Interviewer: The target is an antibiotic biosynthesis monooxygenase family protein from Algiphilus sp.

Target sequence: MTFPGPLPEGAIAVIFTSMRSADDDHGYEAMAERMLELVEAQHGYLGATSVRDPATRVGITVSYWVDESAARQWKQVAEHQLAQREGRRHWYEHYRVEVCRVVRQYDHTSSTLDD

Starting minibinder: SKEAEKFYKEDMKEINAWLEETIKLIEELYKKGKISKEEYDKNIKQADSLYELAVELAKAVLENPGDEMALEMLFMQFILMDNLELVLEAELAN

Modelled complex:
């Protein structure tokens, strides 16, 4: 796990939080790797950090995007897809997406704290 | 289940329509000289890769209705597909 490099002014963080009740391993590792490659090819993508708590099975993924325009487009697409799936709401109640503007970034290493 | 089969059919209709429209956008960009042959090939491969994984995820959801991981991955996959289409539309309009 590595942090993305310094974020440009106006960068956006998109936070996915999943509250899975159980995790049946159906061999999704290969698909997840393919999806990561596809995400990395997306315009404006800057990186992501993902963790999952084994005790509670809460998963959090924070992705970073170059500016609000890239994140707004992403948000519009996500809202459209959720609306189209209103009749399936009971399948999607276990997660949340938040779109956040990164106001400041700090790192305790000397090179990133000089600003 | 019948609910899962209904949603699978809806998802496949959306996935197939997306591919058809995305390929048309890439072809139009190339025809108008807005992208190179190399960019054309890259975009086609990206669209095909997105399509293939979307189909696999839609099948995974059909086979395991309510599987939280498959649902999350399929939802993210649709977002990635839509984002590519929007980027191509913006390039064509420009």

Designer: Every structure and outcome here is a computed view of the interface, not a laboratory measurement.

Interviewer: What's the verdict on the binder swaps Asp67Gln+Asp82Asn+Leu84Ala?

Designer: Strongly detrimental, by prediction. In the starting design, our baseline, Asp67 hydrogen-bonds to target Tyr28 and Asp82 to target Gln81, while Leu84 only grazes target Gln42. The variant cannot be placed reliably. Neutralizing the acids may weaken those bonds, but no single swap can be blamed.

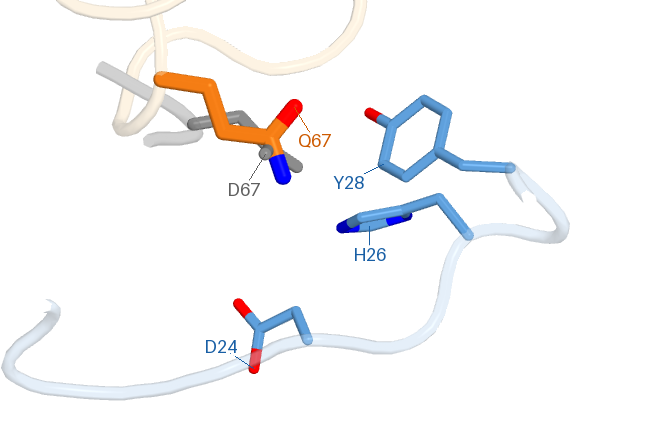
Asp67Gln overlaid on the baseline pose near target Asp24, His26 and Tyr28, with the old side chain gray, the new one orange and target residues blue. In every panel, a dashed line is a polar contact in that particular model; the description keeps to bonds found in a majority of the models.

Interviewer: What's the likely effect of Pro65Phe?

Designer: A predicted loss in binding. Pro65 sits in a binder loop against target Trp91, whereas phenylalanine finds no lasting partner. Binder Phe7 also leaves that tryptophan. Proline restricts the backbone, so it may help shape the loop leading into helix 3.

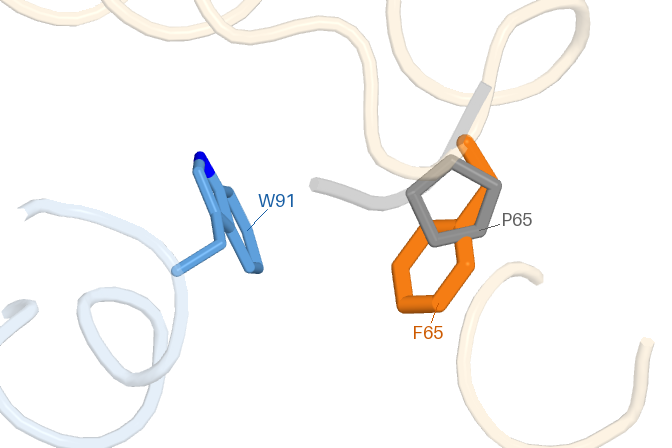
Pro65Phe beside target Trp91.

Interviewer: Where does Leu50Ile land relative to the baseline?

Designer: Below it in the predictions. Either side chain rests against target Leu38 from helix 2, so the contacts don't explain the drop. Isoleucine branches closer to the backbone, which may suit this helix less well.

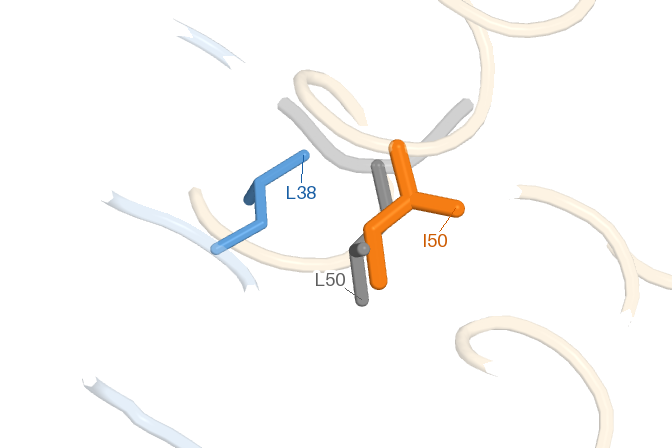
Leu50Ile beside target Leu38.

Interviewer: Verdict on Glu72Leu?

Designer: Detrimental, as modelled. Glu72, on helix 3, hydrogen-bonds to target Ser18 and forms a salt bridge with target Arg20. Leucine trades these for contact with target Phe16, and binder Glu68 loses its hydrogen bonds to target Ser21. Nonpolar packing seems a poor replacement at this polar spot.

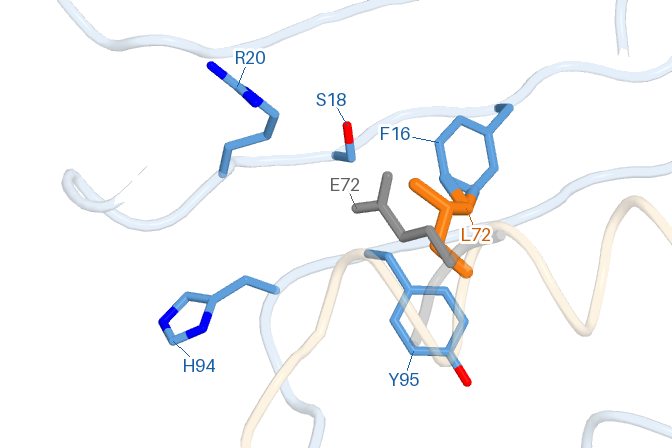
Glu72Leu with target Phe16, Ser18 and Arg20.

Interviewer: What should we expect from Asn64Trp+Glu68His+Leu71Phe?

Designer: A large predicted loss in binding, with no dependable docking. In the baseline, loop residue Asn64 brushes target Tyr28. On helix 3, Glu68 hydrogen-bonds to target Ser21, and Leu71 lies against target Trp91 and Tyr92. The added rings may crowd this region, though their effects can't be separated.

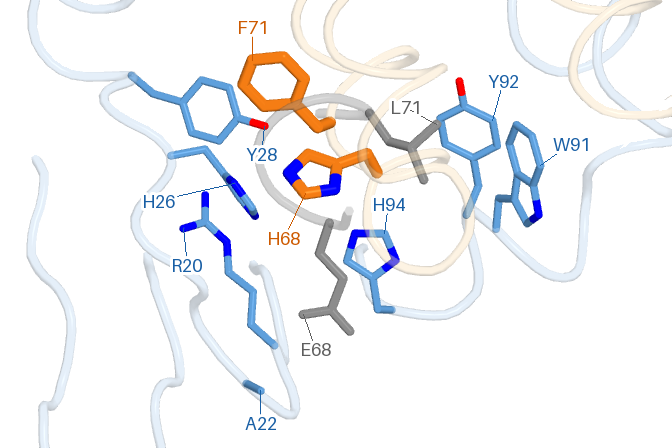
Glu68His and Leu71Phe overlaid on the baseline pose near target Arg20, Trp91, Tyr92 and His94.

Interviewer: How does Glu72Asn compare with the baseline?

Designer: It is predicted to fall below it. Asparagine gives up the bonds to target Ser18 and Arg20 and scarcely reaches target Tyr92. Taken with the leucine trial, this suggests that the position needs glutamate's length, its charge or both.

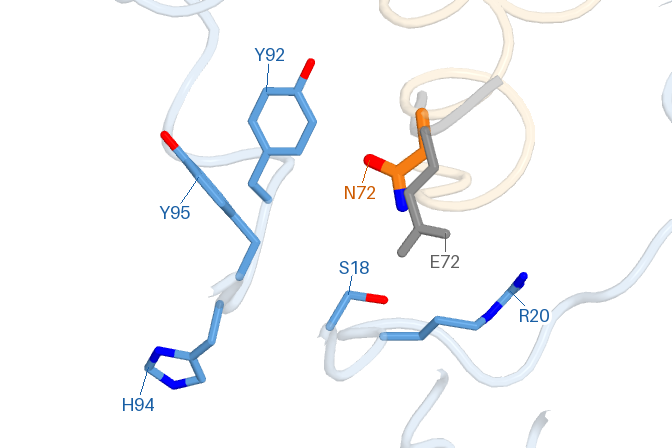
Glu72Asn with target Ser18, Arg20 and Tyr92.

Interviewer: What's the verdict on Glu14Asp?

Designer: Neutral in the predictions, so the baseline stays. The shorter acid on helix 1 keeps the salt bridge to target Arg85 but loses the hydrogen bond to target Gln81. Binder Phe7 and Pro65 also leave target Trp91, so those contacts look dispensable.

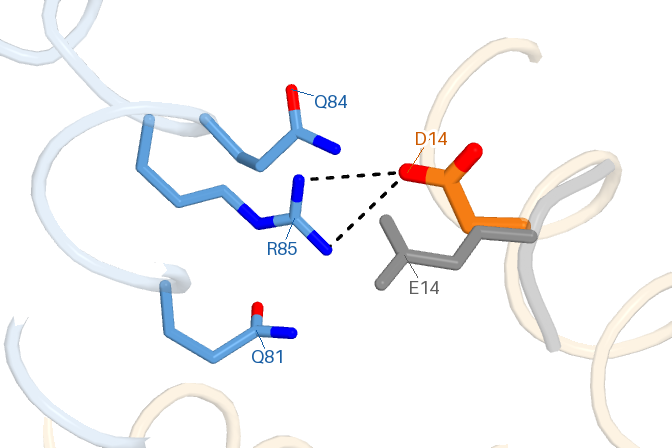
Glu14Asp with target Gln81, Gln84 and Arg85.

Interviewer: What's the likely effect of Asp11Leu+Asp67Phe+Glu68Asp?

Designer: A large loss in predicted binding, and no trustworthy pose. Leucine cannot form the salt bridges that Asp11 makes from helix 1 to target Arg85 and Arg88. Phenylalanine's side chain cannot hydrogen-bond to target Tyr28, and aspartate may fall short of target Ser21. Any of these could contribute.

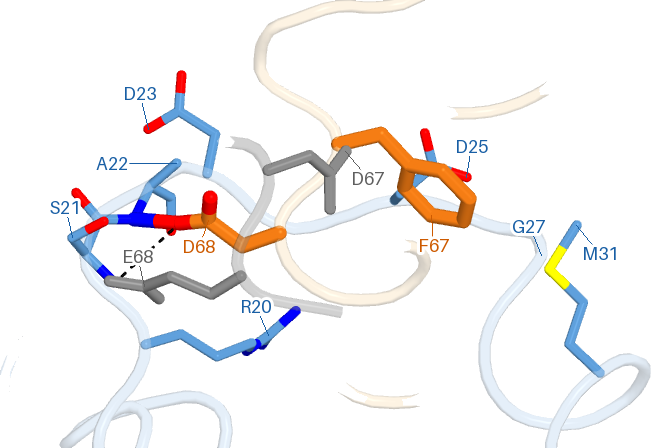
Glu68Asp and Asp67Phe near target Arg20, Ser21, Ala22 and Asp23.

Interviewer: Where does Glu14Arg+Asn64Leu+Leu86Ile land?

Designer: Below the baseline, by prediction, with its placement uncertain. Arginine puts a positive charge where Glu14 pairs with target Arg85, so repulsion is plausible. But the other swaps alter a glancing contact with target Tyr28 and helix 3 packing against target Gln73, leaving the cause open.

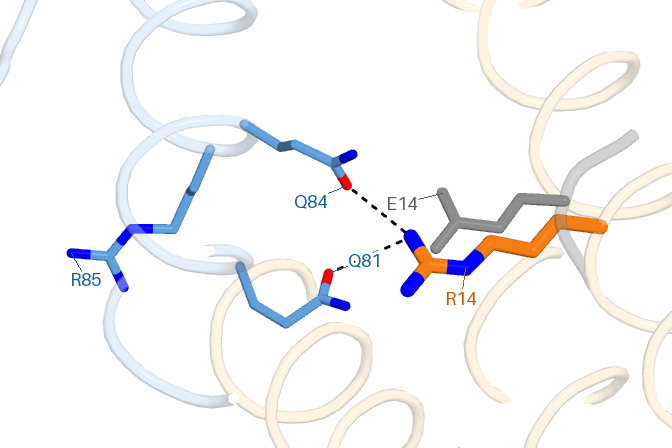
Glu14Arg with target Gln81, Gln84 and Arg85.

Interviewer: Your verdict on Met76Phe?

Designer: Neutral as computed, and it isn't kept. Met76 reaches from helix 3 to target Phe16, Met35 and Trp74, while phenylalanine retains only Met35. The position seems to tolerate another large hydrophobic side chain without gaining from it.

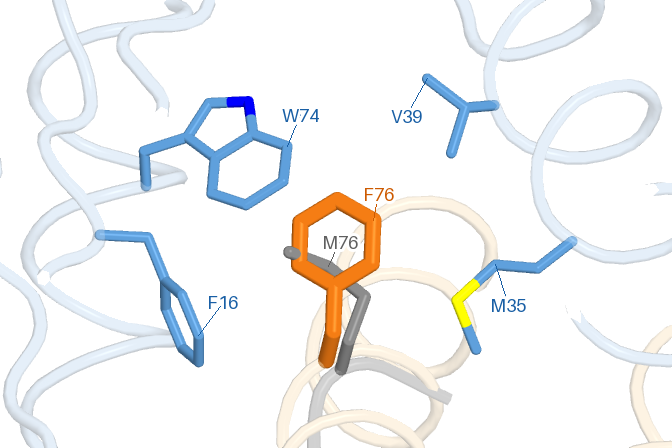
Met76Phe among target Phe16, Met35, Val39 and Trp74.

Interviewer: What is Met69Lys+Leu84Phe+Glu91Tyr likely to do?

Designer: It gives a predicted gain in binding and becomes the baseline. All three sit on helix 3. Lys69 keeps methionine's contact with target Tyr28 but leaves target Arg20. Position 84 still just skims target Gln42, and position 91 has no stable partner before or after.

Elsewhere, binder Leu80 and Asn83 now meet target Trp74, and binder Ile79 meets target Gln81, while helix 1 loses some contacts. Helix 3 may be seating better, but no one swap can take the credit.

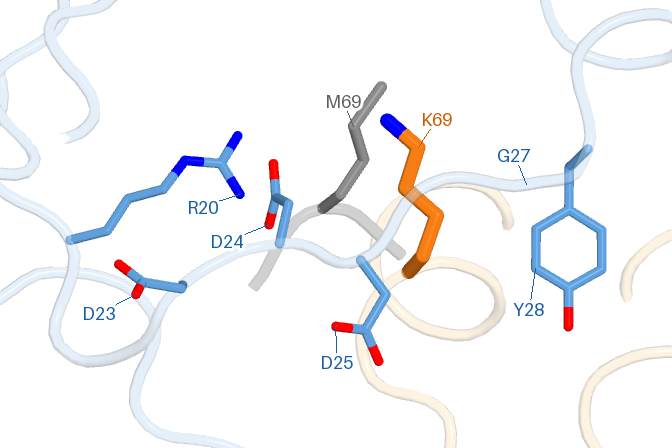
Met69Lys near target Arg20, Asp23, Asp24, Asp25 and Tyr28.

Interviewer: Where does Glu14His land against this baseline?

Designer: On par in the predictions, so glutamate stays. Histidine loses the salt bridge to target Arg85 and makes no lasting contact, and binder Phe78 also leaves that arginine. Even this salt bridge appears to add little.

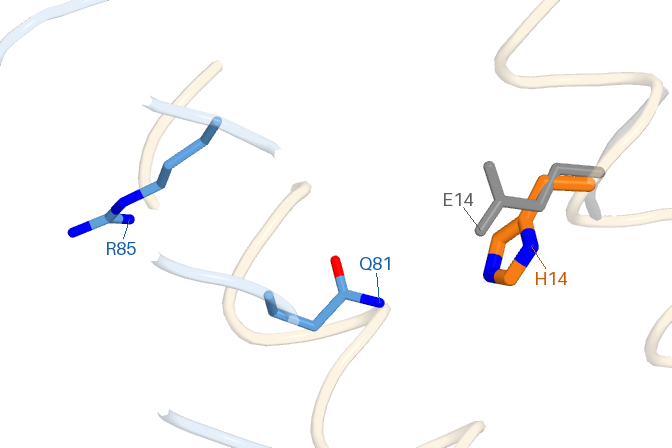
Glu14His with target Gln81 and Arg85.

Interviewer: Verdict on Asp67Val+Ile79Leu+Leu86Ile?

Designer: Severely detrimental as modelled, with no reliable bound arrangement. Valine removes the loop side chain that hydrogen-bonds to target Tyr28. The other swaps reshape helix 3, where Ile79 fits among target Trp74, Val77, Ala78 and Gln81, and Leu86 meets target Gln73. Each trial replacing Asp67 fares badly, but none changes it alone.

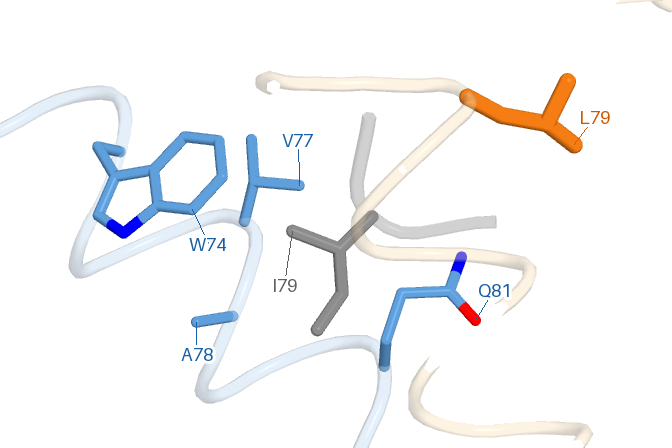
Ile79Leu overlaid on the baseline pose among target Trp74, Val77, Ala78 and Gln81.

Interviewer: What's the likely effect of Val87Thr?

Designer: A large predicted gain in binding, and it is carried forward. Threonine has nearly valine's shape, so this helix 3 position keeps its contact with target His43 while adding a hydrogen bond to target Gln73.

Far along the helix, binder Glu68 gains a salt bridge to target Arg57, and binder Glu72 exchanges its bridge to target Arg20 for a hydrogen bond to the backbone of target Ser21. The new hydroxyl may help settle the whole helix.

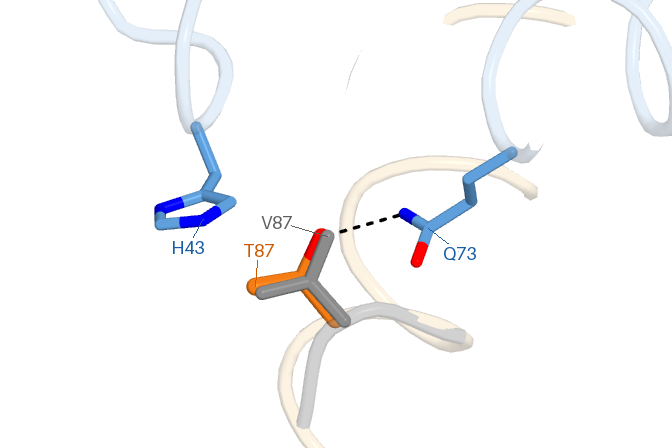
Val87Thr with target His43 and Gln73.

Interviewer: Where does Leu57Val+Gly66Tyr+Asn83Thr land?

Designer: Far below the new baseline, by prediction. Asn83, on helix 3, hydrogen-bonds to target Gln42 and Gln73 and lies against target Trp74 and Val77, whereas threonine merely rests on Gln42. On helix 2, the smaller Val57 nearly loses target Met31. Loop residue Tyr66 gains contact with target Trp91, which apparently doesn't compensate, though each swap's share is unknown.

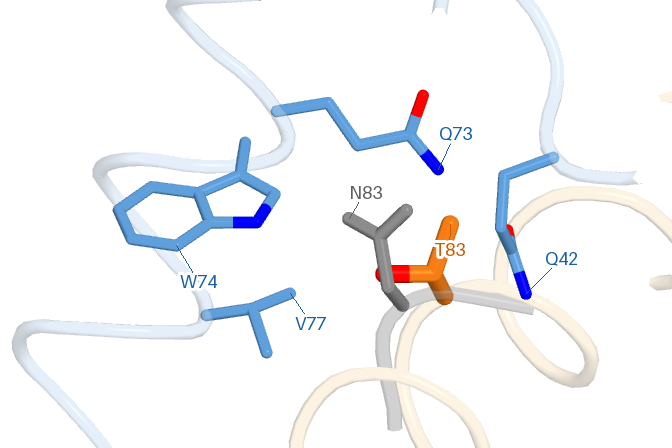
Asn83Thr with target Gln42, Gln73, Trp74 and Val77.

Interviewer: And the verdict on Lys69Leu?

Designer: Strongly detrimental in the predictions. Leucine keeps target Tyr28 and, like the original methionine, touches target Arg20. Binder Glu72 returns to that arginine and loses the backbone of target Ser21, while binder Glu68 loses target Arg57 and the backbone of target Ala22. Lysine's positive charge may keep it clear of Arg20 and suit the acidic target loop nearby, helping its neighbours make those bonds.

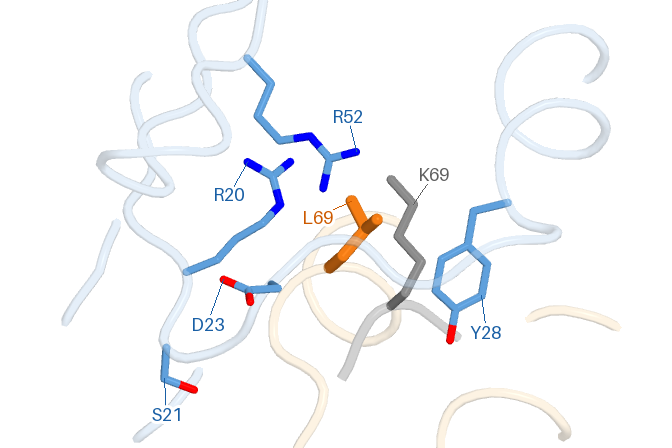
Lys69Leu near target Arg20, Ser21, Asp23 and Tyr28.

Interviewer: What should we expect from Glu68Ile+Glu72Met+Thr87Leu?

Designer: A large predicted loss in binding, with no convincing pose. In the baseline, Glu68 bonds to target Ala22 and Arg57, Glu72 to target Ser21 and Tyr92, and Thr87 to target Gln73. Nonpolar replacements probably remove anchors at both ends of helix 3's contact surface.

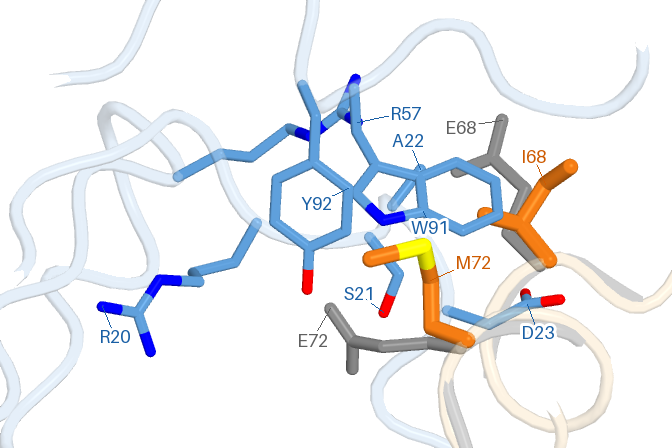
Glu72Met and Glu68Ile overlaid on the baseline pose near target Ser21, Ala22, Arg57 and Tyr92.

Interviewer: Which design comes out best overall?

Designer: The one carrying Met69Lys+Leu84Phe+Val87Thr+Glu91Tyr. It is predicted to be far better than the start, and its interface is modelled with confidence.

Final sequence: SKEAEKFYKEDMKEINAWLEETIKLIEELYKKGKISKEEYDKNIKQADSLYELAVELAKAVLENPGDEKALEMLFMQFILMDNFELTLEAYLAN

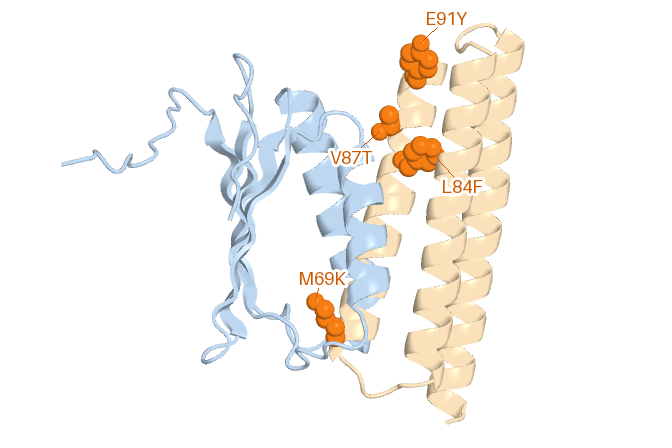
The final complex, with the target pale blue, the binder pale orange and the side chains that differ from the start as orange spheres.

Interviewer: What does this target want from a binder?

Designer: The predictions favor an interface built on helix 3, with a hydrophobic middle and polar ends. Binder Met73, Met76, Ile79 and Leu80 cover the surface around target Met35 and Trp74. From helix 2, Leu50, Leu53 and Leu57 extend that packing over target Met31 and Leu38.

At one end, they favor glutamates at binder positions 68 and 72, facing the target's Ser21 loop and Arg57, with binder Asp67 and Lys69 against target Tyr28. At the other, they favor compact hydrogen-bonding side chains: binder Asp82 for target Gln81, Asn83 for target Gln42 and Gln73, and Thr87 for target Gln73. Single swaps support Lys69, Glu72 and Thr87, while the case for the other polar residues rests on contacts and combined swaps.

Binder position 14 tolerates aspartate or histidine, and 76 tolerates phenylalanine. The predictions argue against isoleucine at 50, phenylalanine at 65, leucine at 69, a short neutral side chain at 72, and trading the polar anchors for hydrophobic bulk.